Side-chain swaps in a nanobody against an Xcc1710-like domain

A protein surface that mixes acidic and basic side chains poses an awkward problem, because a charge placed to attract one residue may repel its neighbour, and any polar group taken out of water needs a new partner. The site considered here, on an Xcc1710-like domain-containing protein from Gammaproteobacteria, was of this kind. Much of it lay in loops, with aspartate, glutamate and arginine set among nonpolar residues.

Target sequence: MNFSLADSADGFNIQAFEPGEIRINERIFTRNLILTPEKLLEDWPAEDVASLQDTHFEAILELAPDILLLGTGERQIFPSAACYANLMSRRIGIEIMDTAAACRTYNILAAEDRRVAAALLLR

Starting nanobody (VHH) sequence: QVQLQESGGGLVQPGGSLRLSCAASGFTIGGYTMSWVRQAPEKGLEWVSTIRGHRGYIYYKDSVKGRFTVSRDNAKNTLYLQMNSLKPEDAAQYYCARIRGYAPPSDTSAIRLRGQGTQVTVSS

A model of the two together, with the target as the first chain:
């Protein structure tokens, strides 16, 4: 997996979001991604909630967050629990929400120095 | 106002036990990375133990492993350090600290908040 590292002392910060487009640290991204304050995976192969599989969360196991925010696009959509069962076995909490809410929640938790990761479907 | 307040220090004989408490206010400790650190006179801060996240990963400095136990009571918003088999080299001012979540557990430079400390003295 190819993570980009944050160059800023404040880490990766979500500056703007609209369906299909997210701005992180002055850069625009249009593909689904995973981020923490320290690392960004911009080639996350997840396409939509219906096609999520456990292999899509391998990056999350490597990042080992305390809490994962799964942004499911324009609406909250609950994936099959089977796709994230391995996260629960590793004591990783998961919160499922629409992506705009995930962006706001990520910024709050990151600013509190919490061990947060966000996996974001942009549409 | 976010605060940490340590208590429970005192004078014990070698081999004795103490239980330190750290009461948190202004935030709920269960969601954060919390550490015990200590400082002996004329020395720098030394990491002792860390507990991380709601489900609690726990890390100890090797020299205290098996003798010290970190725990927390989320209903009382309090972190504990049970210290058994105390040695003279454990004598120090002990601090409870909140550290940056992605910092290595033993990184004393990652402290974001700490209390005033409580003194542990070990002498015969």
């Amino acid at each position: 997996m190819n993570f980009s590292l944050a160059d800023s002392a404040d880490g990766f910060n979500i500056q703007a979001f609209e369906p299909g487009e997210i701005r992180i640290n002055e850069r625009i991204f249009t593909r689904n991604l995973i981020l923490t304050p320290e690392k960004l995976l911009e080639d996350w192969p997840a396409e939509d909630v219906a096609s999520l599989q456990d292999t899509h969360f391998e990056a999350i196991l490597e990042l080992a967050p305390d809490i994962l925010l799964l942004g499911t696009g324009e609406r909250q959509i609950f994936p099959s629990a089977a796709c994230y069962a391995n996260l629960m076995s590793r004591r990783i909490g998961i919160e499922i929400m629409d992506t705009a809410a995930a962006c706001r929640t990520y910024n709050i938790l990151a600013a509190e120095d919490r061990r947060v990761a966000a996996a974001l479907l942009l549409r | 106002q976010v605060q940490l307040q340590e208590s429970g220090g005192g004078l014990v004989q070698p081999g004795g036990s103490l239980r330190l408490s750290c009461a948190a206010s202004g935030f709920t400790i269960g969601g954060y990375t919390m550490s015990w650190v200590r400082q002996a006179p004329e020395k720098g801060l030394e990491w002792v133990s860390t507990i991380r996240g709601h489900r609690g990963y726990i890390y100890y400095k090797d020299s205290v492993k098996g003798r010290f136990t970190v725990s927390r009571d989320n209903a009382k918003n309090t972190l504990y350090l049970q210290m058994n088999s105390l040695k003279p080299e454990d004598a120090a001012q002990y601090y409870c600290a909140r550290i940056r979540g992605y910092a290595p557990p033993s990184d004393t430079s990652a402290i974001r908040l700490r209390g005033q400390g409580t003194q542990v003295t070990v002498s015969s």

Residues were numbered sequentially along each chain, not by an antibody convention. Every structure and every effect on binding described here came from computation rather than experiment. Each mutant was made from, and compared with, the current lead, meaning the best design up to that point.

With arginine in place of Tyr32, in the binder's CDR1, predicted affinity went down. The tyrosine had hydrogen-bonded to target Glu112 and rested against both that residue and target Arg114. The mutant could not be placed on the target with confidence, so its contacts were unknown. Arginine might have suited the glutamate, but it probably suffered from the missing ring and the positive charge next door.

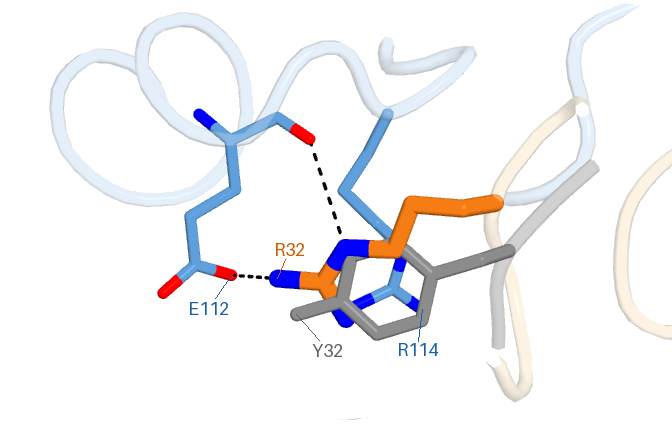
Arginine in place of binder Tyr32, with the old side chain gray, the new one orange, and target Glu112 and Arg114 blue. In every panel, a dashed line is a polar contact in that particular model; the discussion ignores those that don't recur across predictions.

Once glycine was introduced in place of Tyr102, in CDR3, the nanobody became a far weaker binder in the prediction. The tyrosine had lain against target Thr36, Pro37, Glu38, Arg115 and Val116, with a hydrogen bond to the Val116 backbone. No reliable complex emerged for the mutant, but glycine had no side chain to cover this patch, which probably explained the loss.

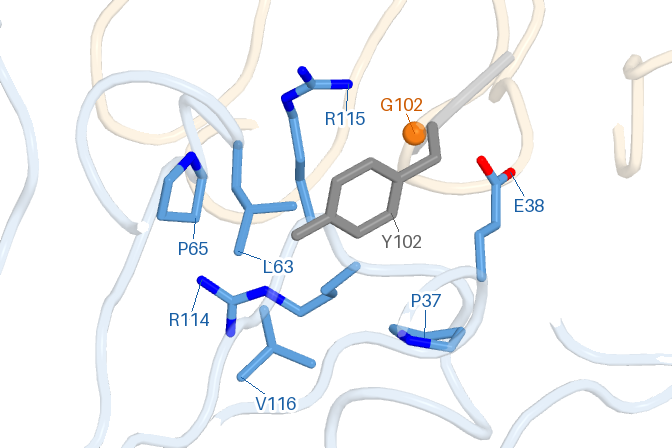
Glycine in place of binder Tyr102, laid onto the earlier pose near target Pro37, Glu38, Arg115 and Val116.

The next mutant carried arginine in place of Gly53, in CDR2. The prediction was greatly reduced binding. The glycine had only grazed target Asp66, and the mutant's position was uncertain, so contacts did not explain the result. There may have been no room for a long side chain.

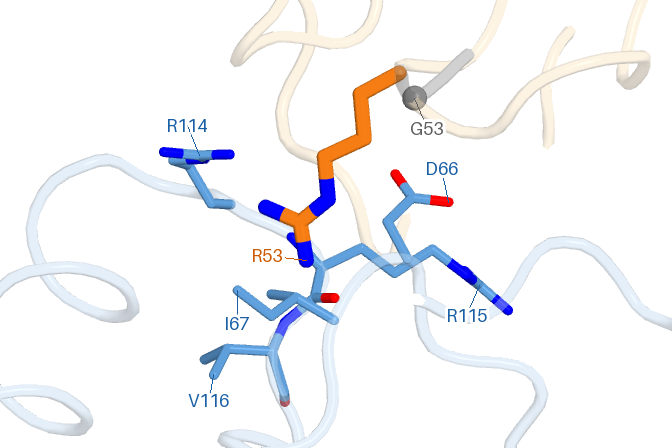
Arginine in place of binder Gly53, superimposed on the earlier pose near target Asp66, Arg114 and Arg115.

With histidine in place of Gly101, in CDR3, modelled binding trailed far behind that of the current lead. The glycine's backbone had hydrogen-bonded to the backbone of target Asp113 and to target Arg115. The mutant gave no trustworthy structure, although a plausible inference was that an added side chain obstructed this close approach of the main chains.

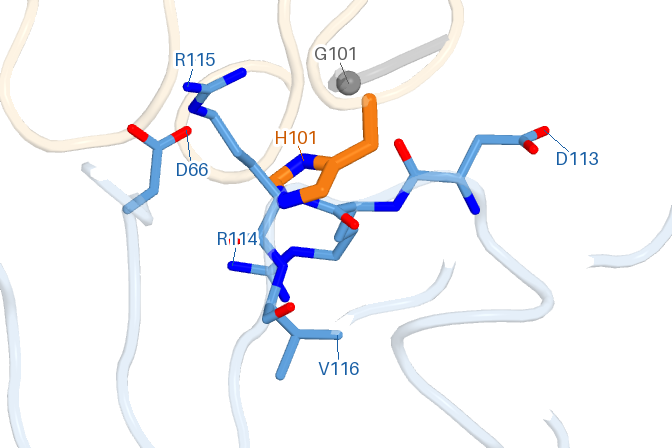
Histidine in place of binder Gly101, laid onto the earlier pose beside target Asp113, Arg114 and Arg115.

For the mutant with glutamine in place of Arg55, in CDR2, predicted affinity went up. The arginine had leaned on target Arg91 and hydrogen-bonded to it through the binder's backbone. Glutamine lay against target Asp66 and Arg91 and used its side chain to hydrogen-bond to their backbones. A neutral amide may also have eased the crowding of positive charge in a region that already held binder Arg52 and target Arg91 and Arg115. This mutant became the current lead.

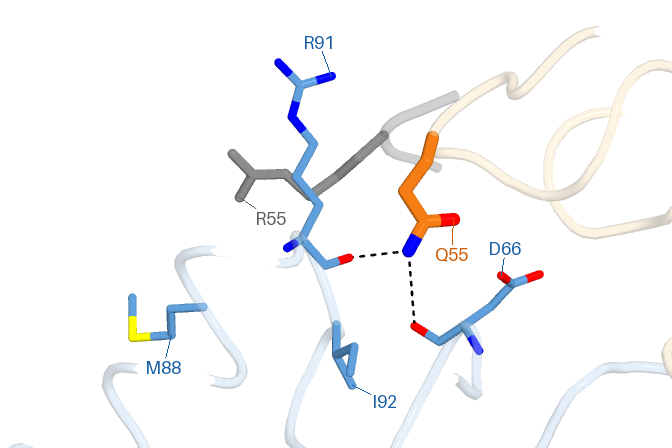
Glutamine in place of binder Arg55, with target Asp66, Met88, Arg91 and Ile92.

Once glutamine stood in place of Arg52, also in CDR2, the nanobody was predicted to bind more weakly. The arginine had formed a salt bridge with target Asp66 while lying against the like-charged target Arg115. Glutamine kept the Arg115 contact but lost the bridge, and binder Gln55 exchanged its hydrogen bond to target Arg91 for one from its own backbone to Asp66. In this setting the bridge seemed to be worth the nearby repulsion.

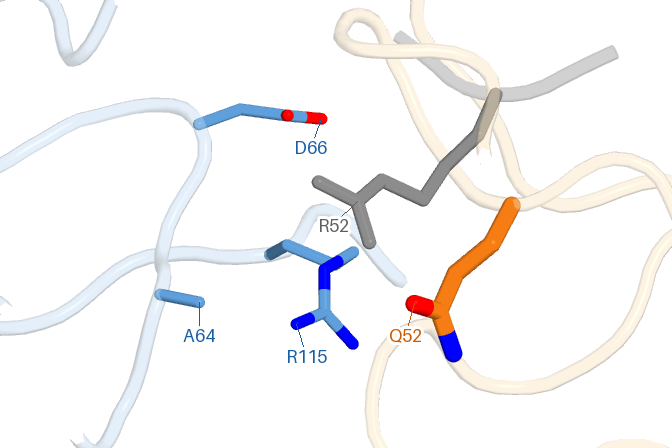
Glutamine in place of binder Arg52, with target Ala64, Asp66 and Arg115.

Tryptophan was then tried in place of binder Tyr102. The prediction was enhanced binding. The larger ring preserved the tyrosine's contacts, including the hydrogen bond to the backbone of target Val116, and also reached target Leu63 and Pro65. An indole probably suited this patch because it covered more nonpolar surface while still offering a hydrogen-bond donor. Trp102 joined Gln55 in the current lead.

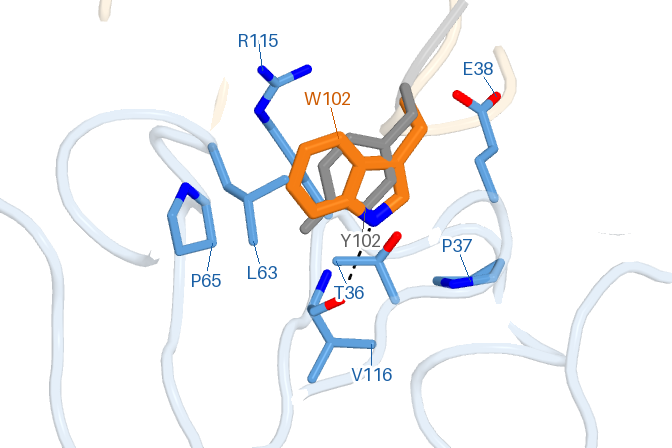
Tryptophan in place of binder Tyr102, with target Pro37, Leu63, Pro65, Arg115 and Val116.

With aspartate in place of binder Arg52, computed binding fell far short of the current lead's. The salt bridge to target Asp66 gave way to a close approach of negative charges. Binder His54 gained contact with Asp66, but binder Gln55 and Tyr57 lost their hydrogen bonds to the backbones of target Arg91 and Arg90, respectively. With no arginine left in this stretch of CDR2 to offset it, the repulsion probably unsettled the loop.

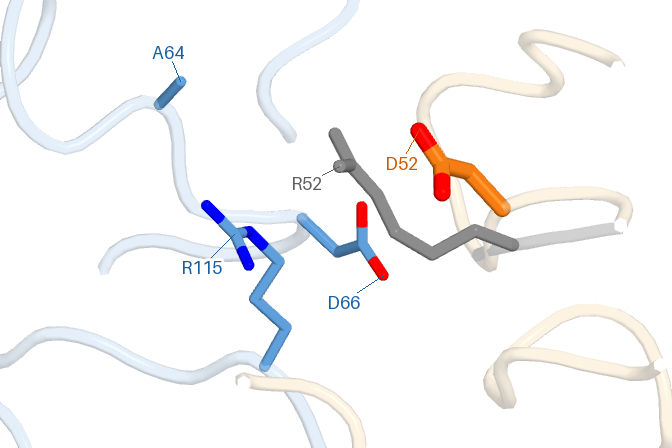
Aspartate in place of binder Arg52, with target Ala64, Asp66 and Arg115.

With aspartate in place of Tyr57, in CDR2, predicted affinity dropped. The tyrosine had hydrogen-bonded to the backbone of target Arg90 and lain against target Arg91, whereas aspartate made no lasting contact. Binder Gln55 shifted its hydrogen bond from the Arg91 backbone to that of Arg90, and binder His54 met target Asp66. Although its charge complemented the target's arginines, aspartate was apparently too short to do the ring's work.

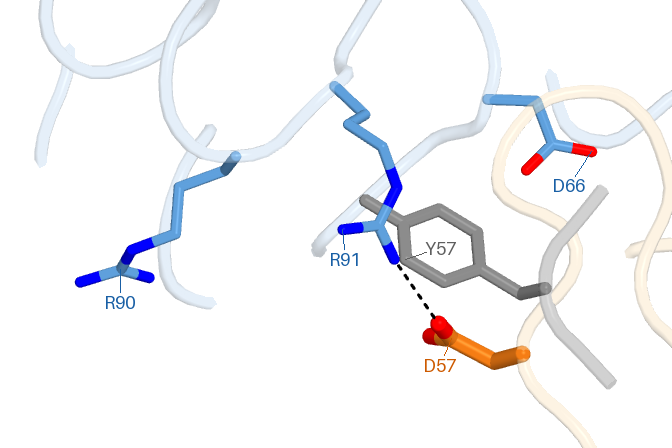
Aspartate in place of binder Tyr57, with target Asp66, Arg90 and Arg91.

Once histidines were introduced in place of both Thr33 in CDR1 and Ile99 in CDR3, the nanobody was expected to be a much weaker binder. Unlike the threonine, which had no steady partner, His33 hydrogen-bonded to target Asp66 and pressed against target Arg115. Binder position 99 only brushed target Asp113 before and after. Elsewhere, binder Arg52 gained a hydrogen bond to the backbone of target Ala64, and binder Arg100 came against Asp113. However, binder Tyr57 lost its hydrogen bond to target Arg90, and binder Arg112 its salt bridge with Asp113. The losses may have outweighed the gains, but neither swap could be blamed alone.

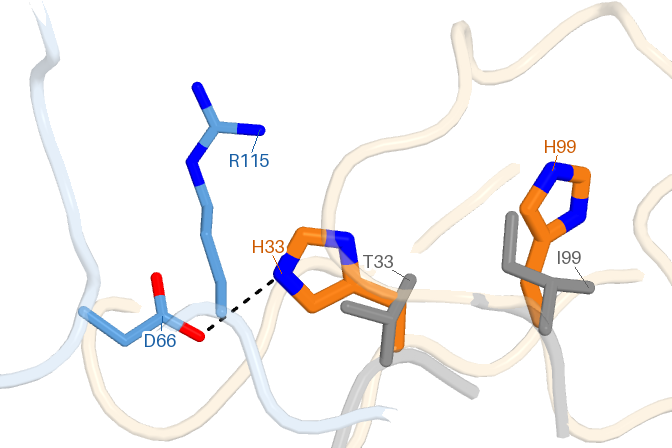
Histidines in place of binder Thr33 and Ile99, with target Asp66 and Arg115.

Another mutant placed lysine at the site of binder Tyr32. The prediction was sharply reduced binding. No dependable structure showed what replaced the tyrosine's contacts with target Glu112 and Arg114. Together with the arginine swap, the result suggested that a flexible cation was a poor substitute for a neutral aromatic ring beside these opposite charges.

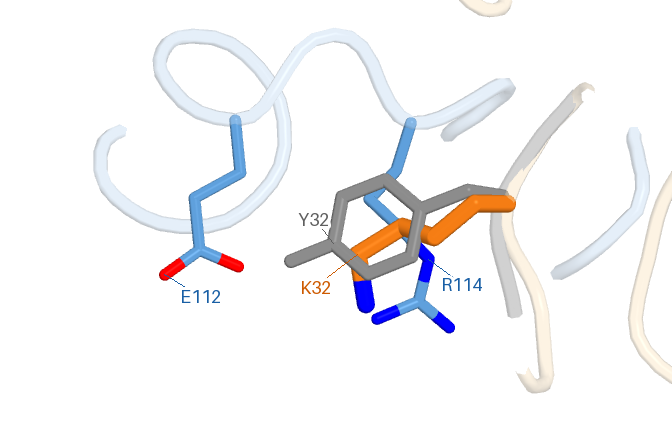
Lysine in place of binder Tyr32, superimposed on the earlier pose with target Glu112 and Arg114.

With glutamine in place of binder Trp102, modelled binding lagged far behind that of the current lead. The mutant's arrangement on the target was unresolved. Glutamine could in principle have donated a hydrogen bond to target Val116, but it presumably lacked the broad face that tryptophan had laid across target Pro37, Leu63, Pro65 and their neighbours.

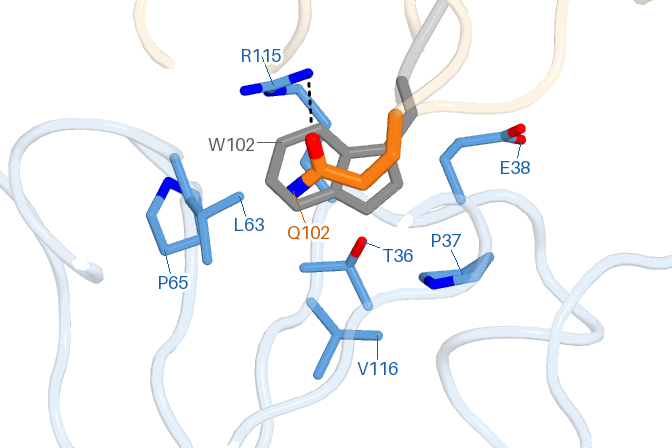
Glutamine in place of binder Trp102, with target Pro37, Leu63, Pro65 and Val116.

For the mutant with glycine in place of binder Trp102, predicted affinity fell steeply. Again no convincing complex was obtained. The swap removed the ring that had spanned the patch around target Pro37 and Val116, and the presence of binder Gln55 evidently could not make up for it.

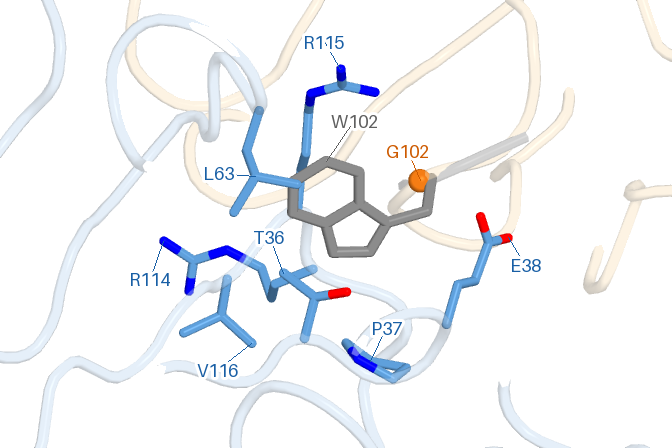
Glycine in place of binder Trp102, laid onto the earlier pose near target Thr36, Pro37, Leu63 and Val116.

Once aspartate was put in place of binder Arg52 together with arginine in place of binder Gln55, the nanobody was predicted to bind more tightly. Asp52 gave up the salt bridge and scarcely touched target Asp66, and binder Arg98 lost a salt bridge with target Asp113. Yet where Gln55 in the current lead had engaged only target Arg91, Arg55 lay against target Asp66, Arg91 and Ile92. Its side chain hydrogen-bonded to the backbone of target Ala64, despite the nearby charge of target Arg115, and its backbone bonded to Asp66 and Arg91. The backbone of binder His54 also gained a hydrogen bond to Asp66.

The swaps appeared to depend on each other. Asp52 had fared badly beside Gln55, and Arg55 had been less favourable than glutamine beside Arg52. The loop perhaps accommodated one arginine best, with the short Asp52 leaving space for Arg55 and balancing its charge. Both swaps passed into the current lead.

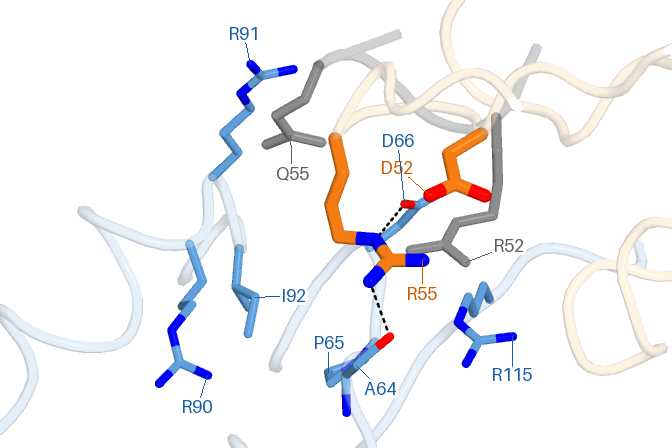
Aspartate in place of binder Arg52 and arginine in place of binder Gln55, with target Ala64, Asp66, Arg91, Ile92 and Arg115.

The following mutant combined arginine in place of Asp52 with aspartate in place of Gly56, both in CDR2. The prediction was reduced binding. Salt bridges returned between binder Arg52 and target Asp66 and between binder Arg98 and target Asp113. However, binder His54 and Arg55 lost their backbone hydrogen bonds to Asp66, and Arg55 lost its bond to target Ala64. Asp56 found no steady partner where glycine had skimmed target Arg91. The pattern fitted competition between the CDR2 arginines, though a cost from replacing the glycine could not be excluded.

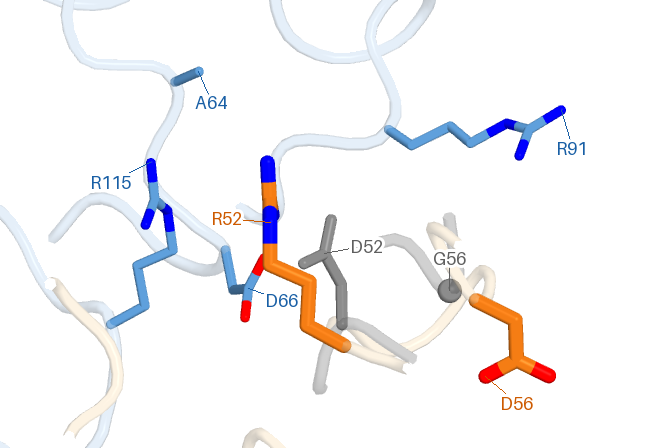
Arginine in place of binder Asp52 and aspartate in place of binder Gly56, with target Ala64, Asp66, Arg91 and Arg115.

With phenylalanine in place of binder Trp102, computed binding trailed that of the current lead by a wide margin. Phenylalanine retained most of the packing but missed target Leu63 and had no donor for the backbone of target Val116. Farther away, binder Arg55 lost contact with target Ile92, and binder Tyr57 let go of target Arg90 and Arg91. An aromatic ring alone thus seemed insufficient.

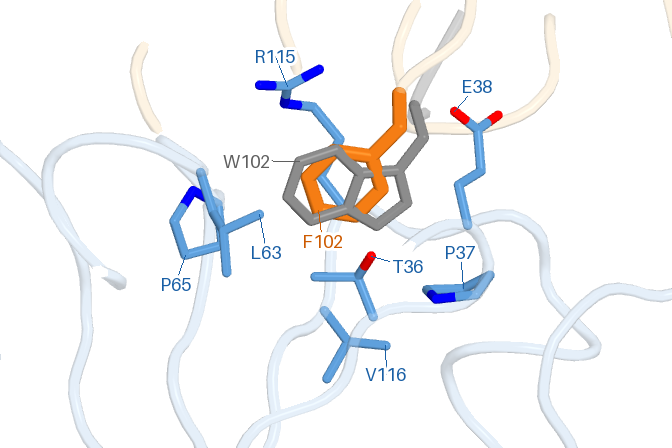
Phenylalanine in place of binder Trp102, with target Pro37, Leu63, Pro65 and Val116.

With isoleucine in place of binder Tyr57, predicted affinity declined. The hydrogen bond to the backbone of target Arg90 disappeared, and the packing against target Arg91 dwindled to a glancing touch. Like aspartate, isoleucine probably lacked the reach and flat face of tyrosine, as well as its hydroxyl.

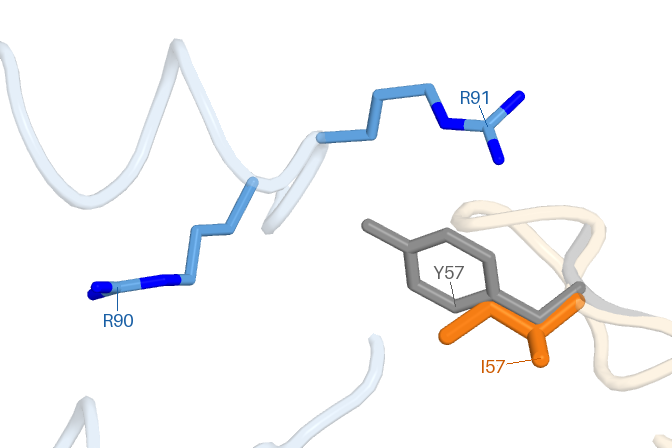
Isoleucine in place of binder Tyr57, with target Arg90 and Arg91.

The best design overall carried aspartate in place of Arg52 and tryptophan in place of Tyr102, position 55 having returned to its starting arginine. Its predicted binding was far better than that of the starting nanobody, and its interface was modelled with confidence.

Final sequence: QVQLQESGGGLVQPGGSLRLSCAASGFTIGGYTMSWVRQAPEKGLEWVSTIDGHRGYIYYKDSVKGRFTVSRDNAKNTLYLQMNSLKPEDAAQYYCARIRGWAPPSDTSAIRLRGQGTQVTVSS

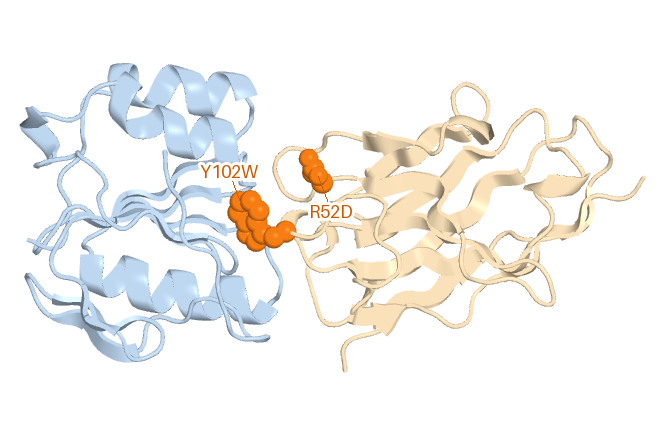
The whole final complex, with the target pale blue, the binder pale orange, and binder Asp52 and Trp102 as orange spheres.

Against this target, the predictions favoured a large aromatic side chain with a hydrogen-bond donor at binder position 102, preferably tryptophan, to cover the patch around target Pro37, Leu63 and Pro65 and bond to the Val116 backbone. They favoured tyrosine at binder position 32, against target Glu112 and Arg114, and at binder position 57, against target Arg90 and Arg91. Glycine was preferred to the bulky replacements tried at binder positions 53 and 101. Binder Arg100 and Arg112 formed salt bridges with target Glu38 and Asp113, respectively, and the backbone of binder Gly31 bonded to target Arg114, although these positions were never varied.

In CDR2, the predictions favoured Asp52 and Arg55 as a pair. They argued against aspartate at binder position 52 without that partner, arginine at both 52 and 55, a cation at 32, histidines at 33 and 99 together, and any swap that sacrificed the ring or its hydrogen bond at 57 or 102.